The target, a thioesterase domain-containing protein from Pseudomonadota: MPDEAAPAAPPGFVYVARAPFVNHVGPLFQAEHDAPGSMTLGIRVDTIHTNTMGFMHGGMIATVCDSAMARAAVFLLQRRTVTLRMALEYFDPVKKGDWLTARGRLVDQDGEVAHTECLVKVGDTLCARGTGVFRLLRKV

The starting design, a 66-residue minibinder: MSREERVRKVLEEAKPLAREAVETGDLQKFGDQMNRAFDKYDIEYVMAEELSFKAGKLLREFAAAQ

Predicted structure:
């Protein structure tokens, strides 16, 4: 089949290339303007992201959340990161066609560990919330 | 080659790639091409994350000019 163009992002979002896995299951977009210490990623939910009921897979939501939290830490701290732990709570289903946003925020840095959080929304509806713990890798 | 020159070369390569991506709609290919450019010019991780955002802005600019 011809490649389907990714659904248009709302104004204020631009495409960002991610590492191979996320690039494959994307595309992901980044908000151009955000509060200091925050990074908001967005995705238009498509068939490949959903389960057999048409709801976005919890693991795909977690993937977007992980990306948003990691990117917030990387940009604010200017360090490479690896995920040590992530926890999510899911409050409301996300469906095909939704514009999902995940706003990642750096909460605290304790030595070489970054603590983050993420709010996942469709419009004004909070659909999930995440926390993440990242190890900061040495600068090279 | 200086870091500044490597960054400049990546952004110059990004222009025709972004133009192609606008015409084809193939963002996955564009992303793969940008990652290869980062490797080609030895762009360090944090800078690659920043350049991926700049490449996305370039893509949006070319799309708006259509």
């Amino acid at each position: 089949m011809p490649d389907e163009a990714a659904p248009a992002a709302p104004p204020g979002f631009v495409y960002v290339a991610r590492a191979p896995f996320v690039n494959h299951v994307g595309p992901l977009f980044q908000a151009e303007h955000d509060a200091p210490g925050s990074m908001t990623l967005g995705i238009r939910v498509d068939t490949i992201h959903t389960n057999t009921m048409g709801f976005m897979h919890g693991g795909m939501i977690a993937t977007v959340c992980d990306s948003a939290m990691a990117r917030a830490a990387v940009f604010l701290l200017q360090r490479r990161t690896v995920t040590l732990r992530m926890a999510l709570e899911y409050f409301d289903p996300v469906k095909k066609g939704d514009w999902l946003t995940a706003r990642g925020r750096l909460v605290d840095q304790d030595g070489e560990v970054a603590h983050t959080e993420c709010l996942v929304k469709v419009g004004d509806t909070l659909c999930a919330r995440g926390t993440g713990v990242f190890r900061l890798l040495r600068k090279v | 080659m200086s870091r500044e020159e490597r960054v400049r070369k990546v952004l110059e390569e990004a222009k025709p790639l972004a133009r192609e991506a606008v015409e084809t709609g193939d963002l996955q290919k564009f992303g793969d091409q940008m990652n290869r450019a980062f490797d080609k010019y030895d762009i360090e991780y944090v800078m690659a994350e920043e350049l991926s955002f700049k490449a996305g802005k370039l893509l949006r600019e070319f799309a708006a000019a259509q």

The site spans the target's strand residues F13 to Y15, the loop after them, the helix carrying N23 and H24, and another helix carrying R71, V74 and F75. The binder meets it with its second and third helices. Every structure and outcome here comes from a model's prediction, and none from an experiment. Swaps always refer to the binder, and each round is compared with the baseline, the best design so far.

Could L27M + E50A cost the binder some of its grip on the target?

Prediction: Yes, the grip loosens. In helix 2, methionine keeps leucine's backbone hydrogen bond to target Y15 but loses touch with target F29. In helix 3, alanine cannot replace glutamate's hydrogen bond to target Q78 and only grazes target F75. Either loss could matter, and the starting design remains the baseline.

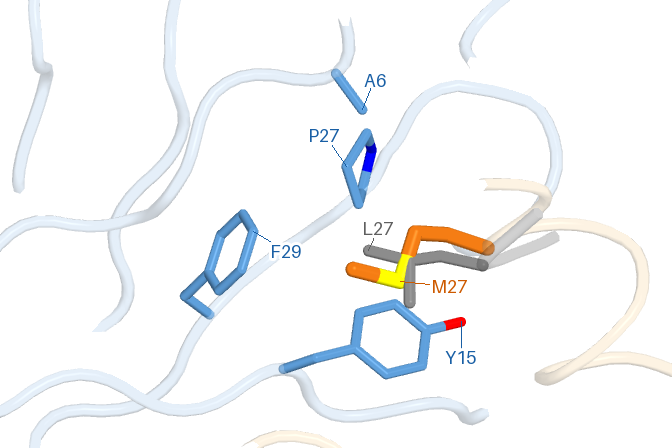
L27M beside target Y15, P27 and F29, with the old side chain in gray, the new one in orange and target residues in blue. These views use one predicted model apiece and draw its polar contacts as dashes; the discussion ignores those that don't recur across predictions.

True or false: E49Y + R60N strengthens binding to the target.

Prediction: False; binding is essentially unchanged. In helix 3, E49 forms salt bridges with target R18 and R71. Tyrosine instead lies against those arginines and the target's V74 and F75. N60 trades a salt bridge with target E32 for a hydrogen bond to the target's F13 backbone. Neither swap is kept, but these salt bridges appear replaceable.

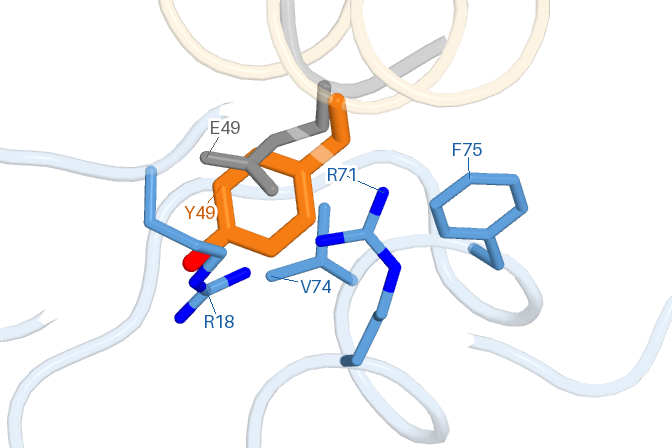
E49Y with target R18, R71, V74 and F75.

If D26A + N35D + F53M were made, would you call the result a stronger or weaker binder?

Prediction: Weaker. Loop position 26 has no steady target contact either way. D35, in helix 2, gains a salt bridge to target R18, while M53, in helix 3, loses phenylalanine's contact with target V16. Binder Q28 also drops its backbone hydrogen bond to target N23. A new charge pair does not guarantee a better design.

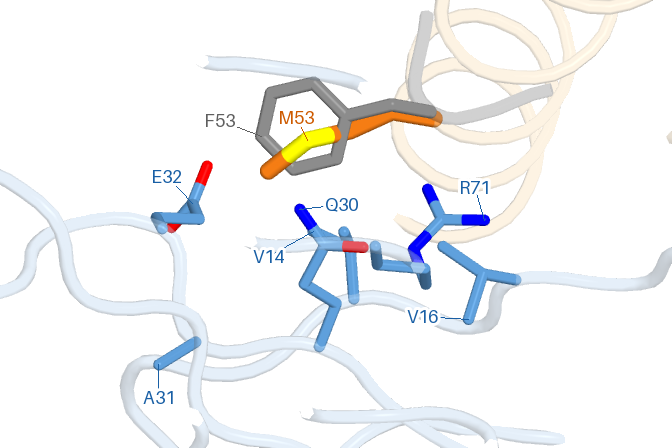
F53M among target V14, V16, Q30 and E32.

Up, down or flat: how does E49H + R60E affect binding?

Prediction: Down, sharply. The model cannot place this variant on the target with confidence, so there are no new contacts to read. Round 2 tolerated losing the same salt bridges, which points to the incoming residues. One plausible problem is that E60 puts a negative charge near the target's acidic E32.

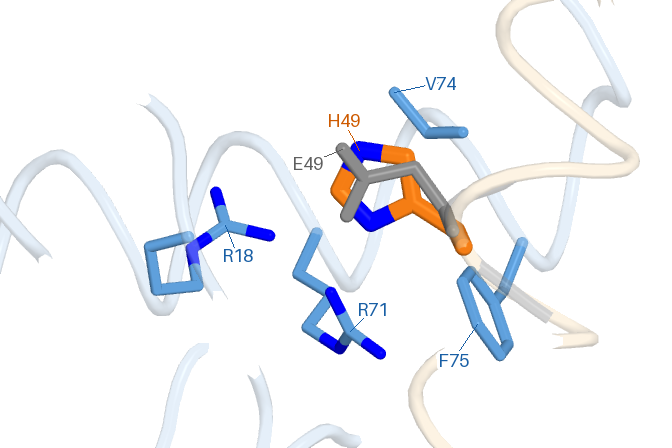
E49H overlaid on the baseline pose, with target R18, R71, V74 and F75.

Quick question: does Q28E + E50K + F53V make the binder bind the target better?

Prediction: Yes, binding goes up. E28 keeps the hydrogen bond to target H24 and rests against both it and target N23. K50 preserves glutamate's contacts with target F75 and Q78, and its positive charge may suit the nearby acidic residues of the binder. V53 only brushes the surface phenylalanine covered. The contacts do not single out a cause, and all three swaps enter the baseline.

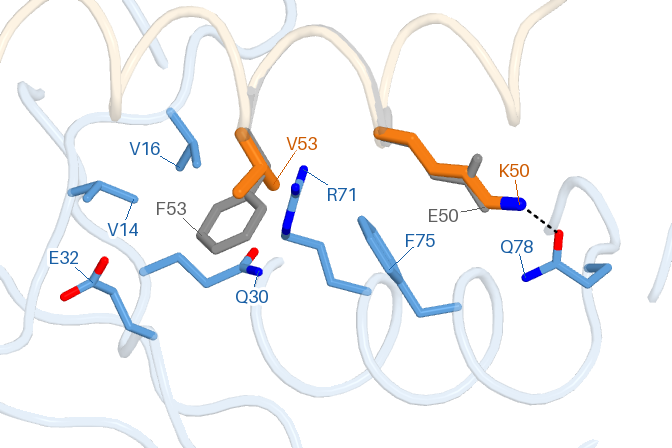
F53V and E50K with target V14, V16, Q30, F75 and Q78.

Could S52I + L59F + R60Y loosen the binder's hold?

Prediction: Yes, severely, and no reliable pose emerges. In the baseline, helix 3 uses S52 to hydrogen-bond to the target's A17 backbone, L59 to touch target Y15, and R60 to pair with target E32. Isoleucine cannot make serine's side-chain bond, and the added bulk may crowd this face, though the blame cannot be divided.

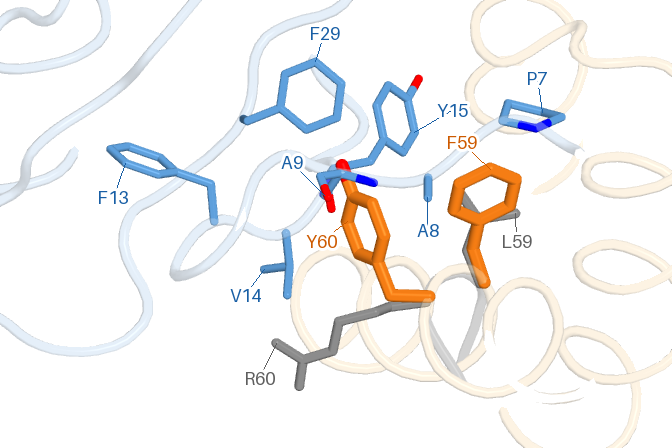
R60Y and L59F overlaid on the baseline pose, near target F13, V14 and Y15.

True or false: G25M + L27K + D32N improves binding.

Prediction: False; binding gets much weaker. The contacts explain little here. Loop position 25 loses only a faint touch on target P7, K27 still reaches target Y15, P27 and F29, and binder N32 gains a hydrogen bond to target N23. Placing lysine's charge among nonpolar rings may be costly, as may replacing a flexible loop glycine.

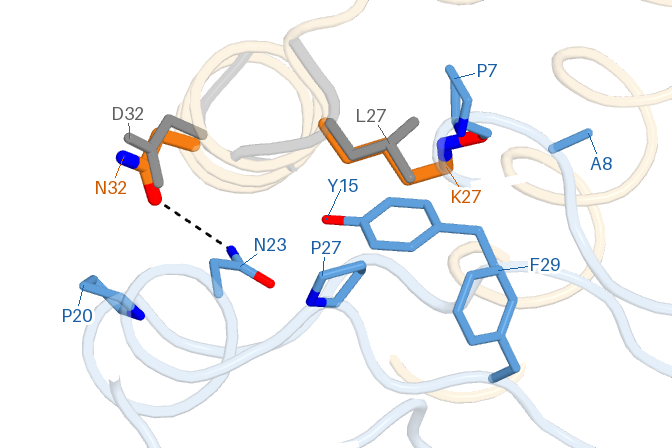
L27K and D32N with target Y15, N23, P27 and F29.

With E28K + S52A + R60S, would you expect a stronger or weaker binder?

Prediction: Weaker. K28 bonds to target N23 through the backbone but gives up the hydrogen bond to target H24. A52 loses the bond to the target's A17 backbone, and the short S60 loses the salt bridge to target E32. Binder K50 also slips off target F75. These scattered losses probably add up.

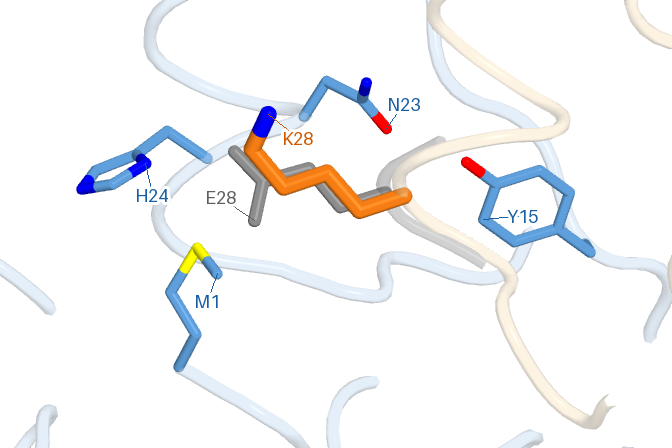
E28K near target Y15, N23 and H24.

Up, down or flat: where does E28S + K50E + G56Q take binding?

Prediction: Far down, with no trustworthy pose. Serine may be too short to reproduce E28's contacts with target N23 and H24, while K50E merely restores the starting residue. G56 in helix 3 skims target V14 and Y15, so there may be no room for glutamine. A glycine with few contacts can still matter by letting a helix approach closely.

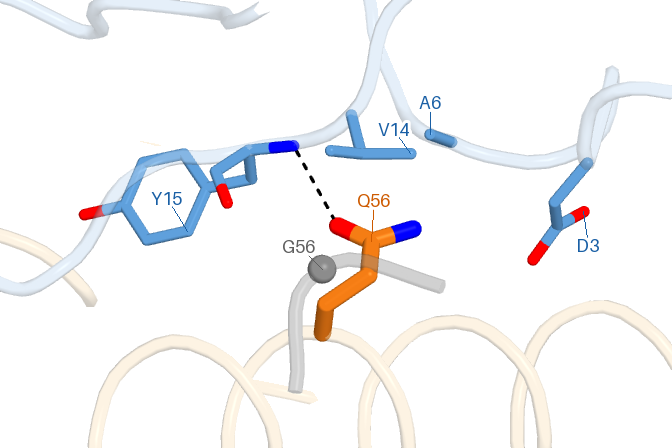
G56Q beside target V14 and Y15.

Quick question: does L27S + K57A + A63Q help the binder bind?

Prediction: No, it binds much worse. S27 keeps the backbone bond to target Y15 but no longer reaches target P27. In helix 3, A57 loses lysine's light contact with target E32, and Q63 picks up target A8. Every round that replaces L27 has now fallen short, suggesting that leucine suits this nonpolar patch, although other swaps always came along.

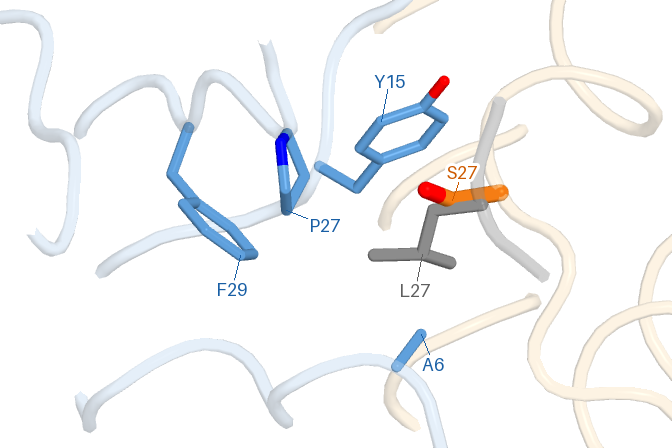
L27S with target Y15, P27 and F29.

Could E28S + G31A + G56F weaken the binder's grip?

Prediction: Yes, drastically; the model finds no dependable arrangement. G31 in helix 2 lies close to target Y15, A17 and N23, so both glycine swaps add bulk where space looks scarce. Crowding would fit this round and round 9, but both also contain E28S, so the explanations cannot be separated.

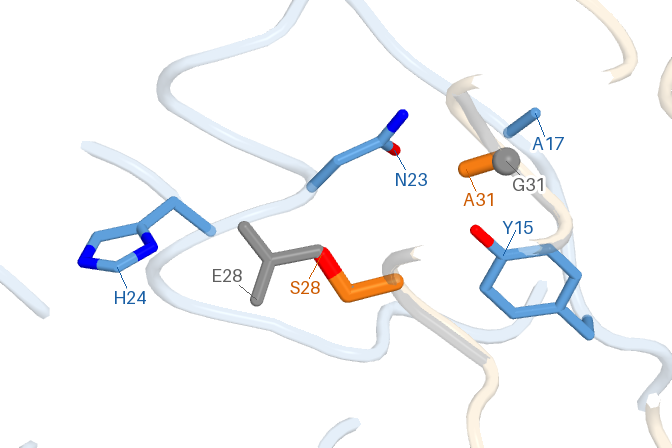
E28S and G31A overlaid on the baseline pose, with target Y15, A17, N23 and H24.

True or false: N35G + L59F makes binding stronger.

Prediction: False; binding stays about level. G35 loses asparagine's hydrogen bond to the target's R18 backbone, and F59 loses leucine's contact with target Y15. New contacts, including binder M34 against target A17, may compensate. The baseline stays, and L59F alone now seems an unlikely explanation for round 6.

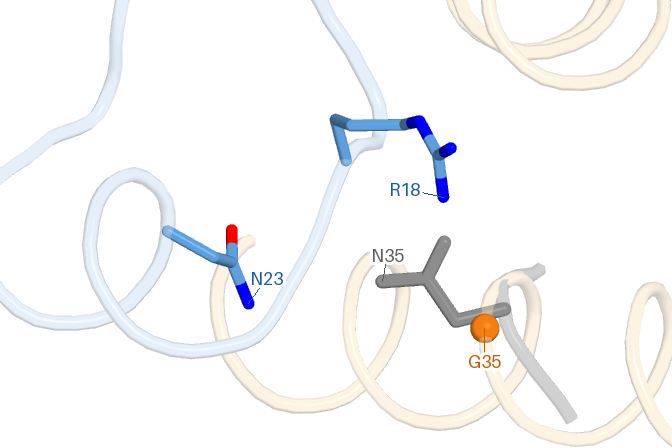
N35G near target R18 and N23.

If N35Y + K57R were made, would the binder be stronger or weaker?

Prediction: Stronger. Y35 exchanges the hydrogen bond to the target's R18 backbone for contact with target A19 and P20, and aromatic rings often sit well against proline. R57 forms a salt bridge with target E32, which lysine only grazed. Binder G31 also gains a backbone hydrogen bond to target N23. Either swap could drive the gain, and both join the baseline.

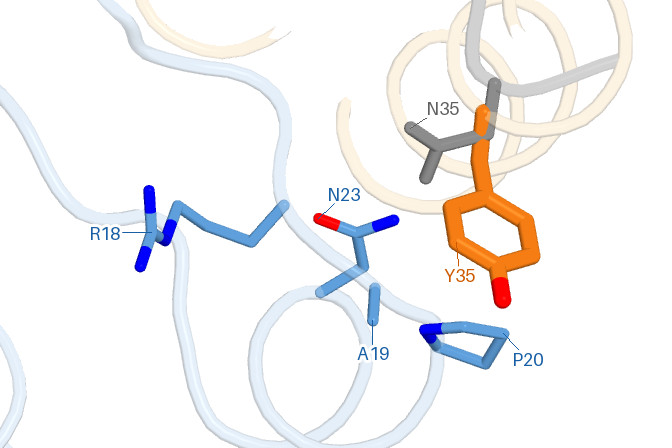
N35Y with target R18, A19, P20 and N23.

Up, down or flat: what does D32N + E49M + K54E do to binding?

Prediction: Up. M49 gives up the salt bridges to target R18 and R71, keeps the backbone bond to R71, and nestles against the target's R71, V74 and F75. As with tyrosine in round 2, nonpolar contact seems able to stand in for charge. Binder N32 hydrogen-bonds to target N23 as aspartate did, and position 54 in helix 3 stays clear of the target. All three swaps are carried forward, with the credit unresolved.

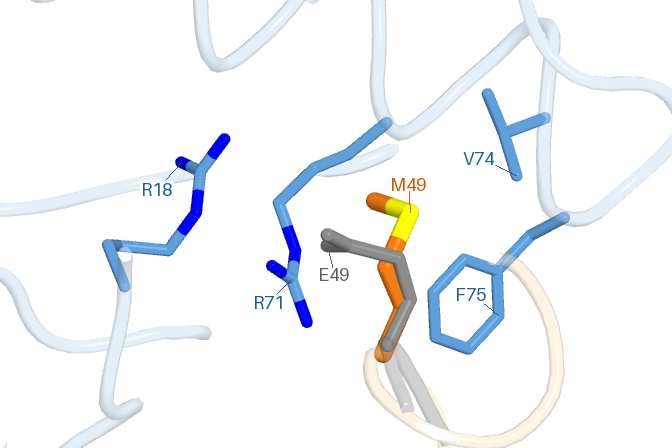
E49M with target R18, R71, V74 and F75.

Quick question: does V22M + N32K + L59G give a better binder?

Prediction: No, binding drops steeply. Binder K32 loses the hydrogen bond to target N23, and binder G31 loses its own. G59 no longer touches target Y15, but neither did F59 in round 12, so glycine's tendency to destabilize helices may matter more. M22, in helix 1, just brushes target A6.

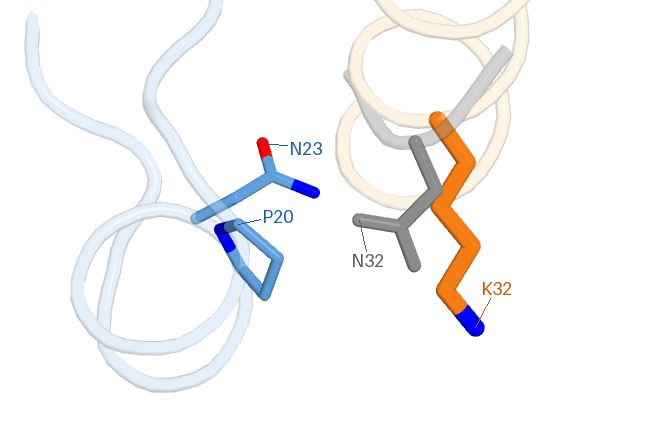
N32K beside target P20 and N23.

Could A21Y + M34I + R57W cost the binder its hold on the target?

Prediction: Yes, the grip loosens greatly. W57 leans on target V14 but forfeits the salt bridge to target E32. I34 keeps methionine's contact with target A17, and Y21 in helix 1 hardly reaches target A6. Elsewhere, binder L27 loses its backbone bond to target Y15 and binder Y45 leaves target V74, suggesting a disturbed fit across the site.

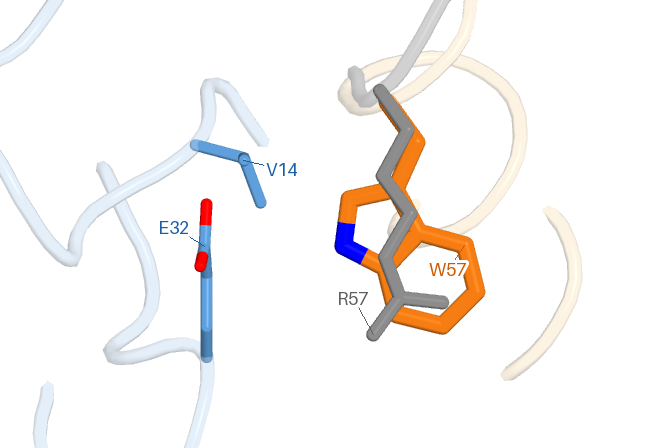
R57W with target V14 and E32.

True or false: V22W + G31Y strengthens the interaction.

Prediction: False; binding gets far weaker, and the pose is uncertain. G31 sits close enough for a backbone hydrogen bond to target N23, so a tyrosine ring could force the surfaces apart. V22 has no steady target contact, but tryptophan there might disrupt the binder's own fold.

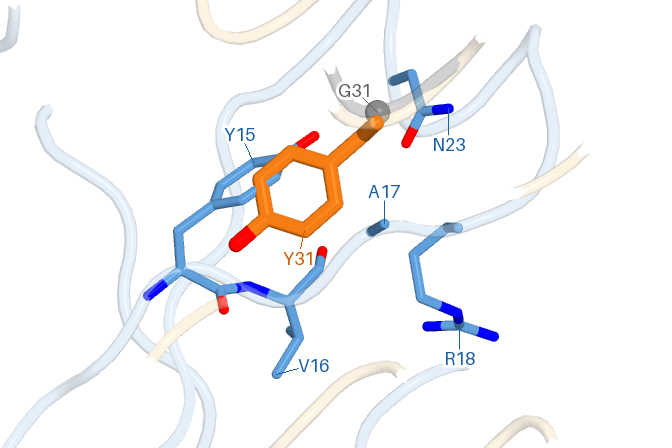
G31Y overlaid on the baseline pose, among target Y15, A17 and N23.

Would F30L + V46A + S52R leave you with a stronger or weaker binder?

Prediction: Much weaker, with no convincing placement on the target. Leucine shrinks binder F30, which rests on target Y15, and alanine shrinks binder V46, which meets target V74, Q78 and R79. Arginine at 52 brings bulk and positive charge toward target R71, serine's hydrogen-bond partner. Both lost packing and repulsion are plausible.

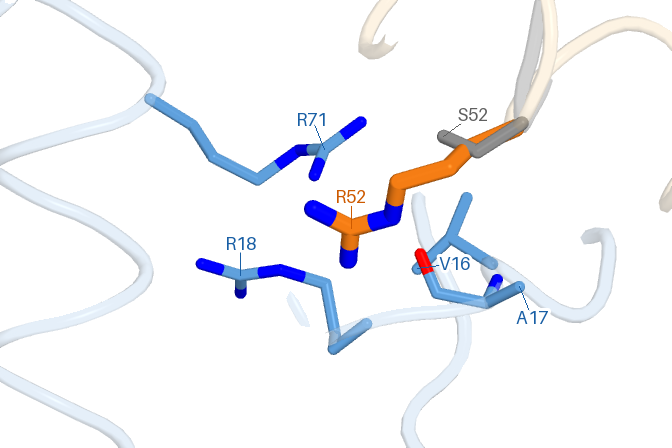
S52R overlaid on the baseline pose, with target V16, A17, R18 and R71.

The best design overall comes from round 14 and carries Q28E + D32N + N35Y + E49M + E50K + F53V + K54E + K57R. It is predicted to bind far better than the start, with a confidently modelled interface.

Its sequence: MSREERVRKVLEEAKPLAREAVETGDLEKFGNQMYRAFDKYDIEYVMAMKLSVEAGRLLREFAAAQ

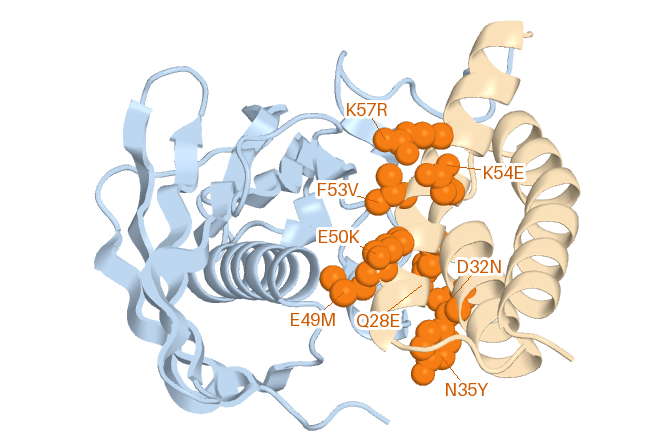
The final complex, with the target in pale blue, the binder in pale orange and side chains that differ from the start as orange spheres.

So what does this target want? Because swaps always came in groups, the preferences at single positions are inferences. On binder helix 2, the predictions favor nonpolar L27 and F30 around target Y15, M34 against target A17, and an aromatic ring at 35 over target A19 and P20. The target's N23 and H24 take polar partners, here glutamate at 28, asparagine at 32 and the backbone of G31.

On binder helix 3, they favor Y45, V46 and M49 covering the patch around target V74, with K50 reaching target F75 and Q78. A small polar serine suits 52, and a valine is enough at 53. Arginines at 57 and 60 complement target E32, although the round with asparagine at 60 broke even.

The predictions argue against enlarging the binder's G31, S52 or G56, replacing L27 with a polar residue, shortening E28 to serine, or putting an acid at 60. Above all, they favor a close, uncrowded fit, even where that means trading a salt bridge for nonpolar contact.